# An antibody Fv against a DUF503 protein

The starting design was an antibody Fv, modelled against a helix and the adjoining loop and strand of a DUF503 domain-containing protein from Bacillota.

Target: MYVGIMKVQVKLDEAFTLKDKRQIIKSVFERVKQKHNFSTGEVRDLDLINLSNWGFACVSNSYSHTEERLNKLEEFLQMDFRFEIIEVRREIINDID

Starting design: VH: QVQLQQSGAEVKKPGESLKISCEASGYTFTDYAIGWVRQMPGKGLEWMGIILPGFSYKRYSPPFQGQVTITADRSITTAYLEWSSLKASDTAMYYCARYLSGDSPLGYDPWGQGTLVTVSS VL: DIQMTQSPDSLAVSLGERATINCESSQTLLNVGFPKNFLAWYQQKPGQPPKLLISWASTRASGVPDRFSGSGSGTSFTLTISSLQAEDVAVYYCQQGLRVPYTFGQGTRLEIK

Predicted complex (target, then binder):
Amino acid sequence: MYVGIMKVQVKLDEAFTLKDKRQIIKSVFERVKQKHNFSTGEVRDLDLINLSNWGFACVSNSYSHTEERLNKLEEFLQMDFRFEIIEVRREIINDID
Amino acid sequence: QVQLQQSGAEVKKPGESLKISCEASGYTFTDYAIGWVRQMPGKGLEWMGIILPGFSYKRYSPPFQGQVTITADRSITTAYLEWSSLKASDTAMYYCARYLSGDSPLGYDPWGQGTLVTVSS
Amino acid sequence: DIQMTQSPDSLAVSLGERATINCESSQTLLNVGFPKNFLAWYQQKPGQPPKLLISWASTRASGVPDRFSGSGSGTSFTLTISSLQAEDVAVYYCQQGLRVPYTFGQGTRLEIK
Repeated sequence: MYVGIMKVQVKLDEAFTLKDKRQIIKSVFERVKQKHNFSTGEVRDLDLINLSNWGFACVSNSYSHTEERLNKLEEFLQMDFRFEIIEVRREIINDID
Repeated sequence: QVQLQQSGAEVKKPGESLKISCEASGYTFTDYAIGWVRQMPGKGLEWMGIILPGFSYKRYSPPFQGQVTITADRSITTAYLEWSSLKASDTAMYYCARYLSGDSPLGYDPWGQGTLVTVSS
Repeated sequence: DIQMTQSPDSLAVSLGERATINCESSQTLLNVGFPKNFLAWYQQKPGQPPKLLISWASTRASGVPDRFSGSGSGTSFTLTISSLQAEDVAVYYCQQGLRVPYTFGQGTRLEIK
């Protein structure tokens, strides 16, 4: 069993309100769940307007399949013009084995 | 089939308003952003701005900020480019194009057929 | 803003010969930790809208012939047409997709010699 993990730090436009931030996050997470089937969550900086940190996780039966899913998720996020990705961390864990 | 159908050619005078349209079909309108691109006579492509219809978020290239307004209407799957007061220098071909995002390759595909705007006294 | 500069501004190439078009960006088109370049190539034939040719600097779009290829990384990129056909007469544009505004190069006019 493989678990794919991705953490993303994003920068948002200084003109945004906290409401704008929440709307963007909701939109991004809904699309990620629907199109890529990842668990999603904002993991820190919830009260900051121009910075956000997002966590994503998936489960798969092969390392290469998990890697492909993480690659596709990253492409999806990188193409979104509403925010700038300033940090990406990713890890694939083979638990037990 | 994914298509973008633009409104017809326009002949205008300086100072007049204008709103041109880009009607999308063949895909989920709110899943992809729509960009606008200007091509002045004999010149290259200029990126004007972008809108994500389902979110009402938009960005402009600095020369166009405050000069045009980009909008979208989800109920008729149509994006718009609008001038409140045209100038002779606005004479150009205007394209809309769908911004590929997410699971798609990087870039704009498809493009509308273009709307020629002529502004002269 | 990221500036995109193409060279040459125009070129003439004989049928069946190789055509090479260069594009340089004022900043890297690689984002932190992401292995793909945010560069696209377009073809605009006379009287037509642009058509997407290449995504991610090197990936051909659907329906694009094998004679078109893209290469390069960072700030320097190349579009190559390995065996020029008559229907390839067009203006070619590069575009960066990393940071708004998503600027185009000035274009390269390709003609048959």

All structures and verdicts on binding here are predictions, untested by experiment. Numbering is sequential along each chain, with binder residues marked VH or VL.

VH A33, I50, L52, Y57 and R59 gathered around target F81, joined by VL Y102. Target M79 lay against VH Y99, S101 and L106 and VL W56, while CDR-L1 covered target Q78. Salt bridges linked VH D31 to target K35, VL K36 to target E75, and VL R99 to target E84. This design was the first baseline, the best so far, on which candidates were built and judged.

## Around target F81 and M79

The first candidate, VH L52S with VH Y57R, was far less likely to bind, by the model. Both original side chains had rested against target F81 and R82, and the tyrosine also reached F16. No reliable pose emerged, perhaps because serine offers little nonpolar surface and arginine brings positive charge near target R82.

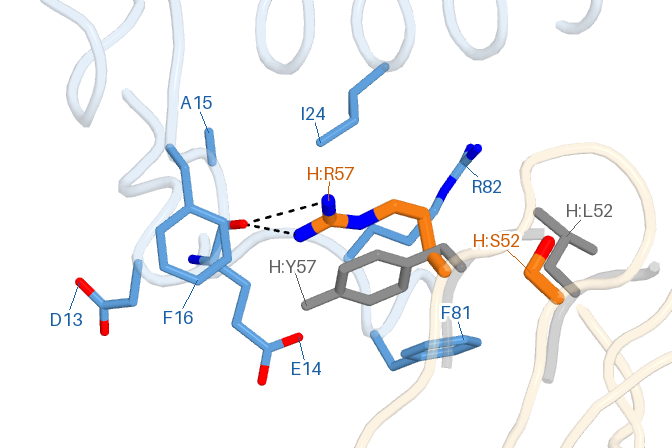
VH Y57R and L52S near target F16, F81 and R82, with old side chains gray, new ones orange and target residues blue. These views use one predicted model apiece and draw its polar contacts as dashes; the discussion ignores those that don't recur across predictions.

VH I50L with VL F38N also made predicted binding far less likely. The isoleucine had touched target F81 and the phenylalanine target Q78. Shifting a branch point and removing a ring could each spoil the fit, but the model could not place this candidate with confidence.

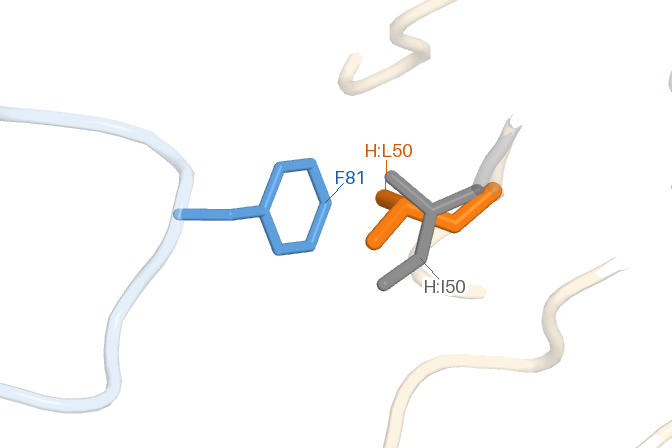
VH I50L near target F81, overlaid on the baseline pose.

With VH L100D and VH S101P, the modelled chance of binding was about unchanged. VH position 100 only grazed target M79 before and after. The proline traded serine's contact with target M79 for one with F81, while VH L52 lost touch with F81, so gains and losses may have cancelled. The baseline stayed.

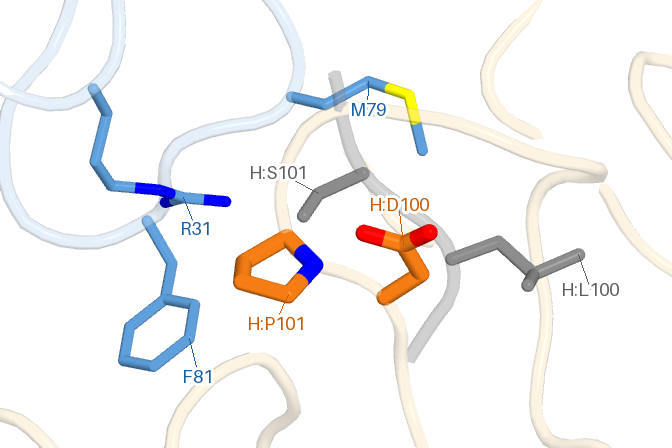
VH S101P and L100D beside target R31, M79 and F81.

## The polar contacts and their neighbours

The model rated VH D31Y with VL N31I far less likely to bind. VH D31 had made a backbone hydrogen bond to target R31 besides its salt bridge to K35. VL N31 had hydrogen-bonded to target Q78 and the backbone of I85. Tyrosine lacks the charge and isoleucine the polar group, which may explain why no convincing pose remained.

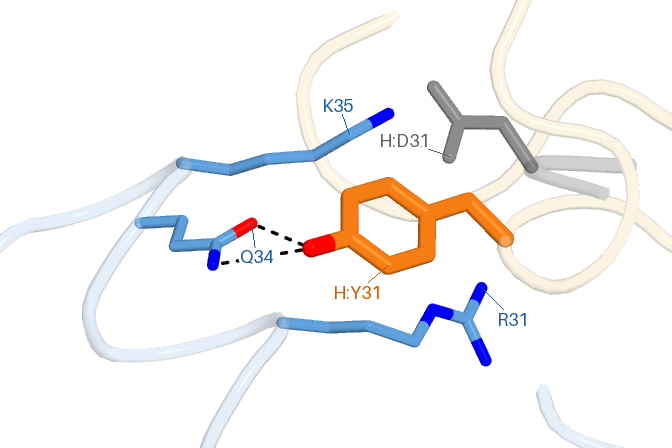
VH D31Y near target R31, Q34 and K35.

VH Y99I with VL G33R came out less likely to bind in the prediction. The tyrosine had lain against target M79 and hydrogen-bonded to its backbone, a bond isoleucine's side chain cannot make. The glycine had only brushed target E74. The new pose was too uncertain to show whether arginine fitted there.

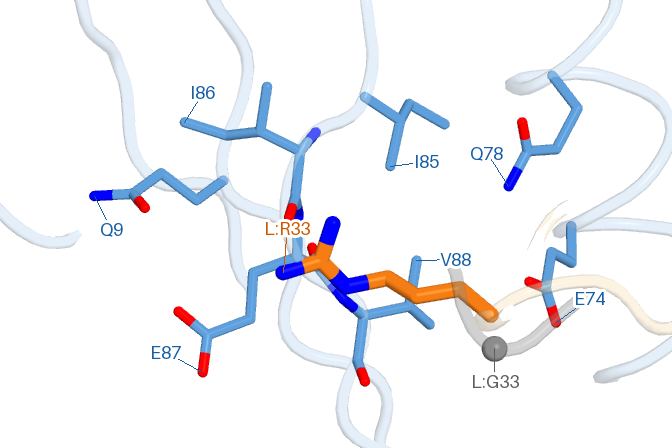
VL G33R near target E74, Q78 and I86, overlaid on the baseline pose.

Pairing VH F55Y with VL N31D left the Fv far less likely to bind, by the model. The phenylalanine had merely skimmed target Q23 and R82. At VL 31, aspartate lacks the amide donor that asparagine could offer target Q78 or I85, a possible cause, though there was no dependable pose to check.

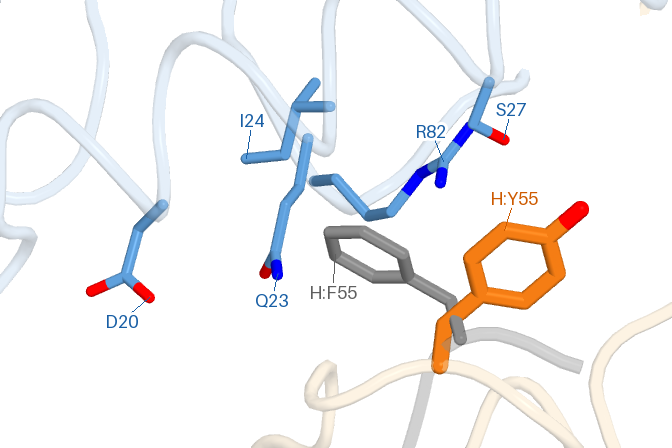
VH F55Y near target Q23, S27 and R82, overlaid on the baseline pose.

For VH R59Y with VL W56F, binding was predicted to be far less likely. The arginine had leaned on target F81, and the tryptophan had spanned target E75 and M79. A smaller ring may cover that stretch of helix poorly, but the placement was unresolved and either mutation could be responsible.

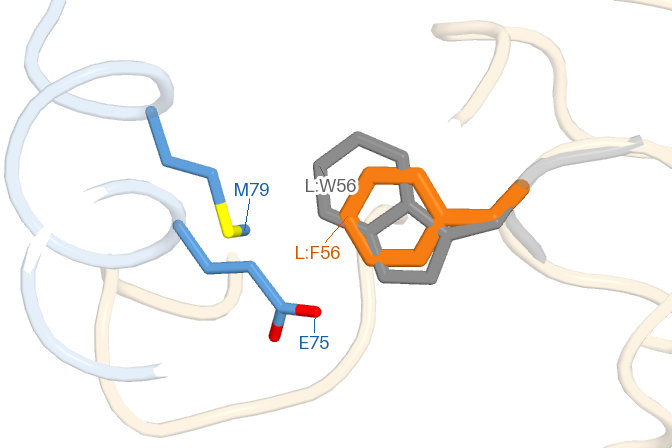
VL W56F near target E75 and M79, overlaid on the baseline pose.

VH D31E with VL N31M was judged far less likely to bind by the model, which settled on no pose. Glutamate kept the charge that had paired with target K35, but on a longer side chain. Methionine gave up the amide suited to target Q78 and I85. Keeping the charge was evidently not enough in this combination.

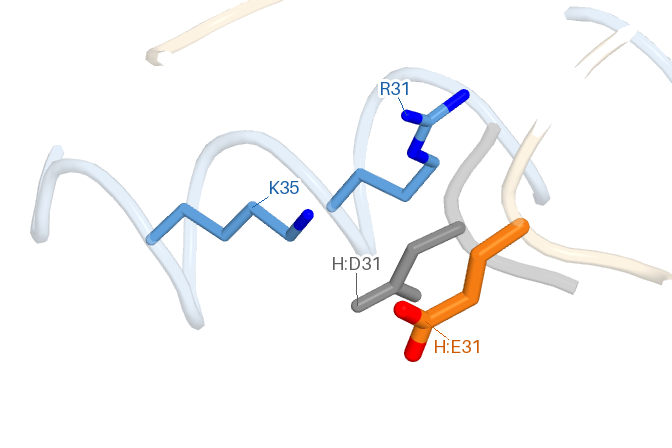
VH D31E beside target R31 and K35.

Combining VL N31M with VH Y57N likewise made modelled binding far less likely. Along with the VL amide, this removed the ring lying against target F16, F81 and R82. No trustworthy pose was found, and since both candidates carrying the methionine fared badly, the ring's share is unclear.

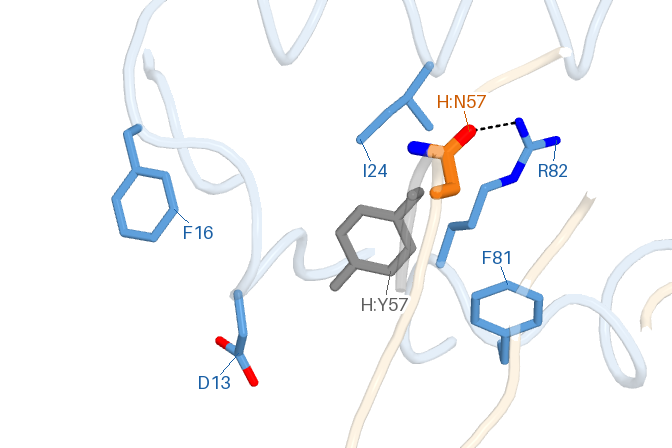
VH Y57N near target F16, F81 and R82.

## The edges of CDR-H2 and CDR-H3

VH F55D with VL N31S was more likely to bind, by the model, and became the baseline. Where phenylalanine had made only glancing contact, aspartate formed a salt bridge with target R82 and a hydrogen bond to S27. The serine kept the hydrogen bond to target Q78 but lost the one to I85. Its neighbour VL V32 gained a backbone hydrogen bond to target Q78 and contact with I85, and VH L52 reached target R31. The new charge pairing is an attractive explanation, although the smaller serine may also have helped CDR-L1 settle.

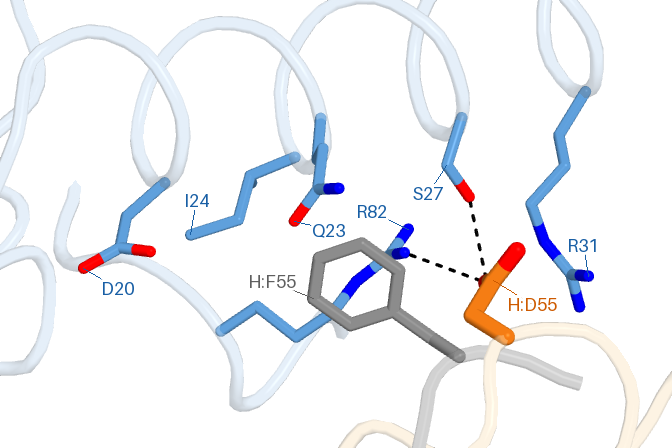
VH F55D among target S27, R31 and R82.

Adding VH G54D and VH D103E made predicted binding more likely again, and both were carried into a new baseline. VH position 54, previously without a steady partner, formed a salt bridge with target R31. VH D55 nestled against target R82 but lost its hydrogen bond to S27. VH position 103 went from brushing target E75 to having no lasting contact. The salt bridge seems the likelier contributor, though neither mutation was tried alone.

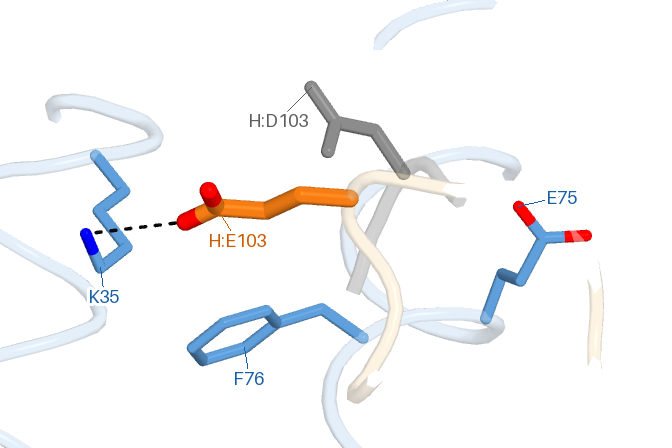
VH D103E near target K35, E75 and F76.

By the model, VH G102I with VH S104V was far less likely to bind. The glycine had lightly touched target E75, F76 and M79, whereas isoleucine pressed against F76. The valine lost serine's faint contact with target M79. These contacts do not explain so large a drop, though the loop may have needed glycine's flexibility.

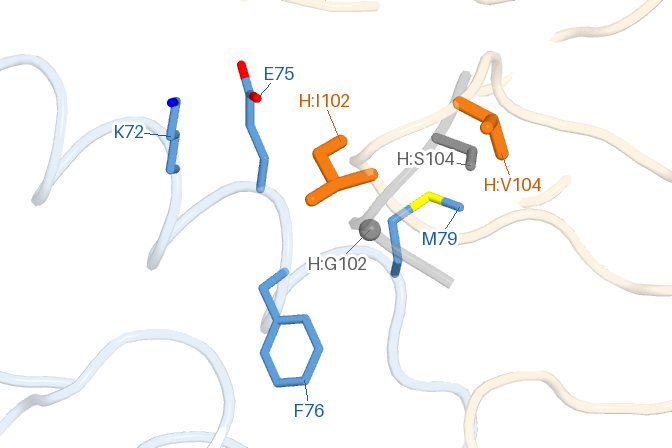
VH G102I and S104V near target E75, F76 and M79.

VH E103G with VL S31R left the predicted likelihood of binding about level, and neither was kept. The glycine only skimmed target E75 and F76. Arginine preserved the hydrogen bond to target Q78, while VL R99 lost its packing against E84. This suggests that hydrogen bonding matters more than size at VL 31, and that VH E103 contributed little.

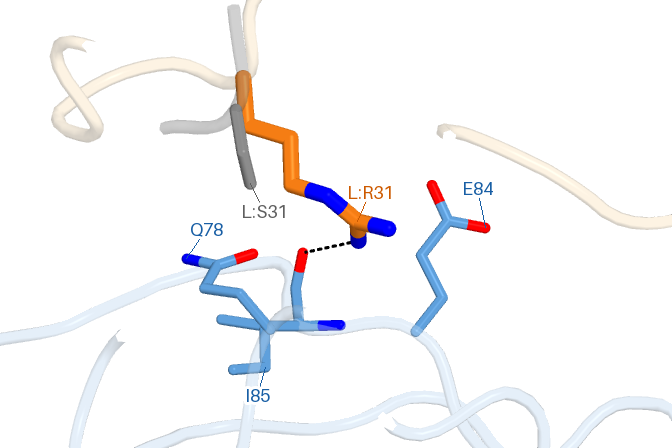
VL S31R beside target Q78, E84 and I85.

## The nonpolar centre and its rim

The model found VH L106W with VL Y102V about as likely to bind as the baseline, which stood. Tryptophan took over leucine's contact with target M79, while valine fell short of F81. VH D55 exchanged packing against target R82 for a hydrogen bond to S27, and VL W56 lost contact with target E75. The VL tyrosine thus looked dispensable, at least in this pairing.

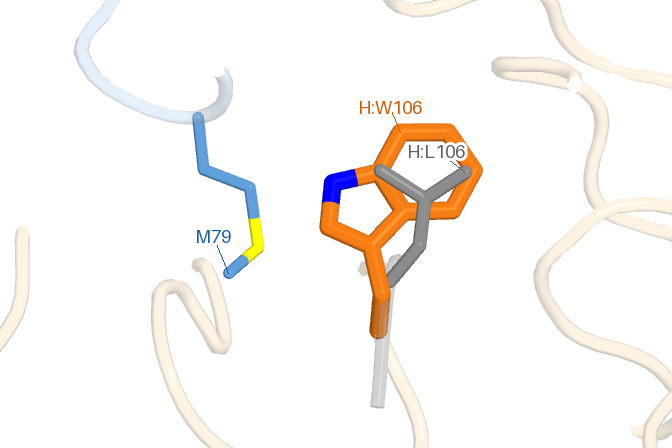
VH L106W beside target M79.

VH I50F with VH D55L was far less likely to bind, according to the model. Leucine could not maintain the salt bridge to target R82, and phenylalanine may have been too bulky where isoleucine had met target F81. Without a credible pose, both explanations remain inferences.

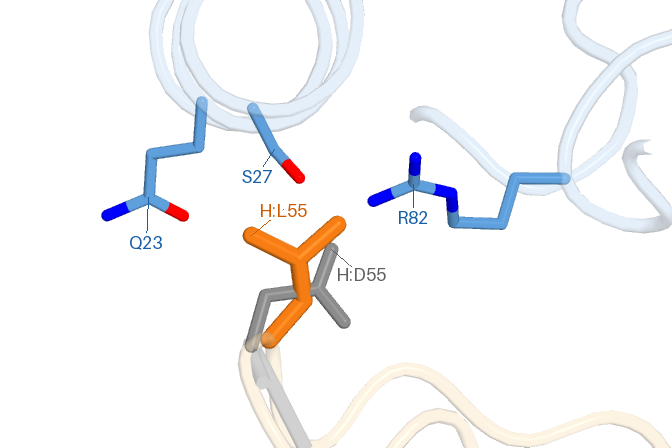
VH D55L near target Q23, S27 and R82, overlaid on the baseline pose.

With VH Y57D and VL Y102D, modelled binding became far less likely. Both tyrosines had bordered target F81, and VH Y57 also met I24 and R82 in this baseline. The model found no firm placement, plausibly because charged carboxylates are costly to bury beside a phenyl ring.

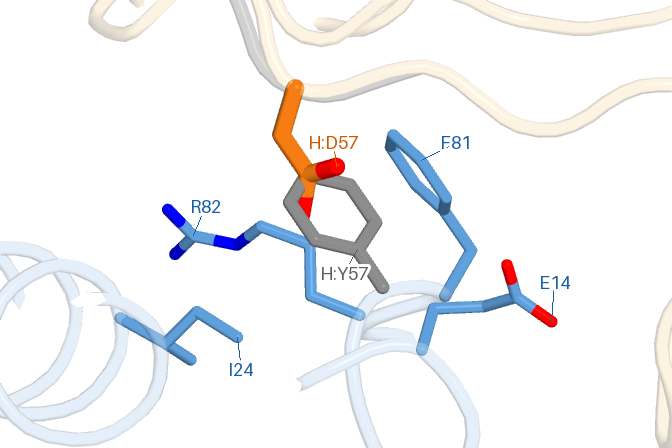
VH Y57D near target I24, F81 and R82, overlaid on the baseline pose.

VH L52G with VH S101Y was predicted to be less likely to bind. Leucine had contacted target R31, F81 and R82, but glycine scarcely reached F81. The tyrosine met target R31 and D80, where serine had just grazed M79. VH D54 lost its salt bridge to target R31, and VH D55 its packing against R82. The missing leucine or the intruding ring may have unsettled this corner.

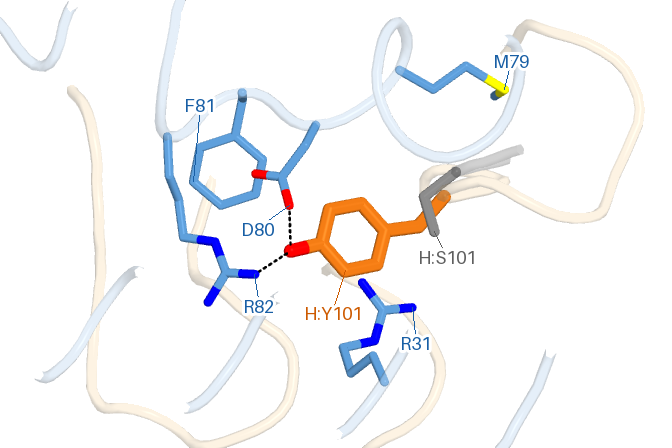
VH S101Y near target R31, M79 and D80.

## What the target asks of a binder

The best design carried VH G54D, F55D and D103E with VL N31S. By the model it was far more likely to bind than the start, with a moderately confident interface.

Final design: VH: QVQLQQSGAEVKKPGESLKISCEASGYTFTDYAIGWVRQMPGKGLEWMGIILPDDSYKRYSPPFQGQVTITADRSITTAYLEWSSLKASDTAMYYCARYLSGESPLGYDPWGQGTLVTVSS VL: DIQMTQSPDSLAVSLGERATINCESSQTLLSVGFPKNFLAWYQQKPGQPPKLLISWASTRASGVPDRFSGSGSGTSFTLTISSLQAEDVAVYYCQQGLRVPYTFGQGTRLEIK

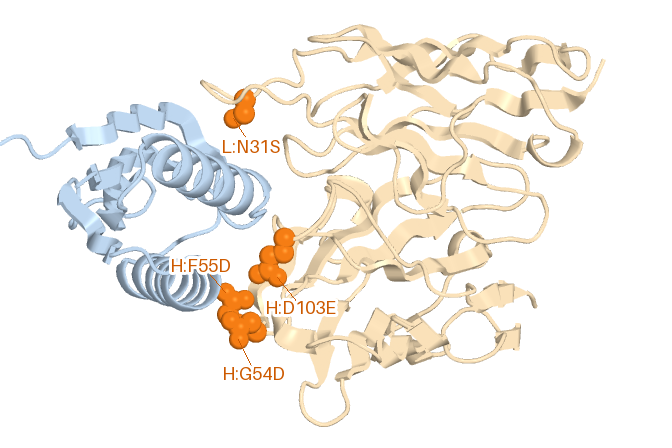
The final complex, with the target pale blue, the binder pale orange and side chains that differ from the start as orange spheres.

Because mutations came in pairs, preferences at single positions are inferences. The predictions favor a nonpolar enclosure for target F81, built from VH A33, I50, L52 and Y57, and cover for target M79 from VH Y99, VL W56 and a leucine or tryptophan at VH 106. At the rim they favor complementary charges: aspartates at VH 31, 54 and 55 facing target K35, R31 and R82, with VL K36 and R99 facing target E75 and E84. Target Q78 appears to want a hydrogen-bond donor at VL 31, such as serine, with VL F34 and F38 alongside.

The predictions argue against nonpolar or acidic side chains at VL 31, reshaping VH I50, shrinking VH L52, replacing the ring of VH Y57, and adding branched side chains at VH 102 and 104 together. Above all, they favor preserving the packing around target F81 while offering acidic partners to the nearby target arginines.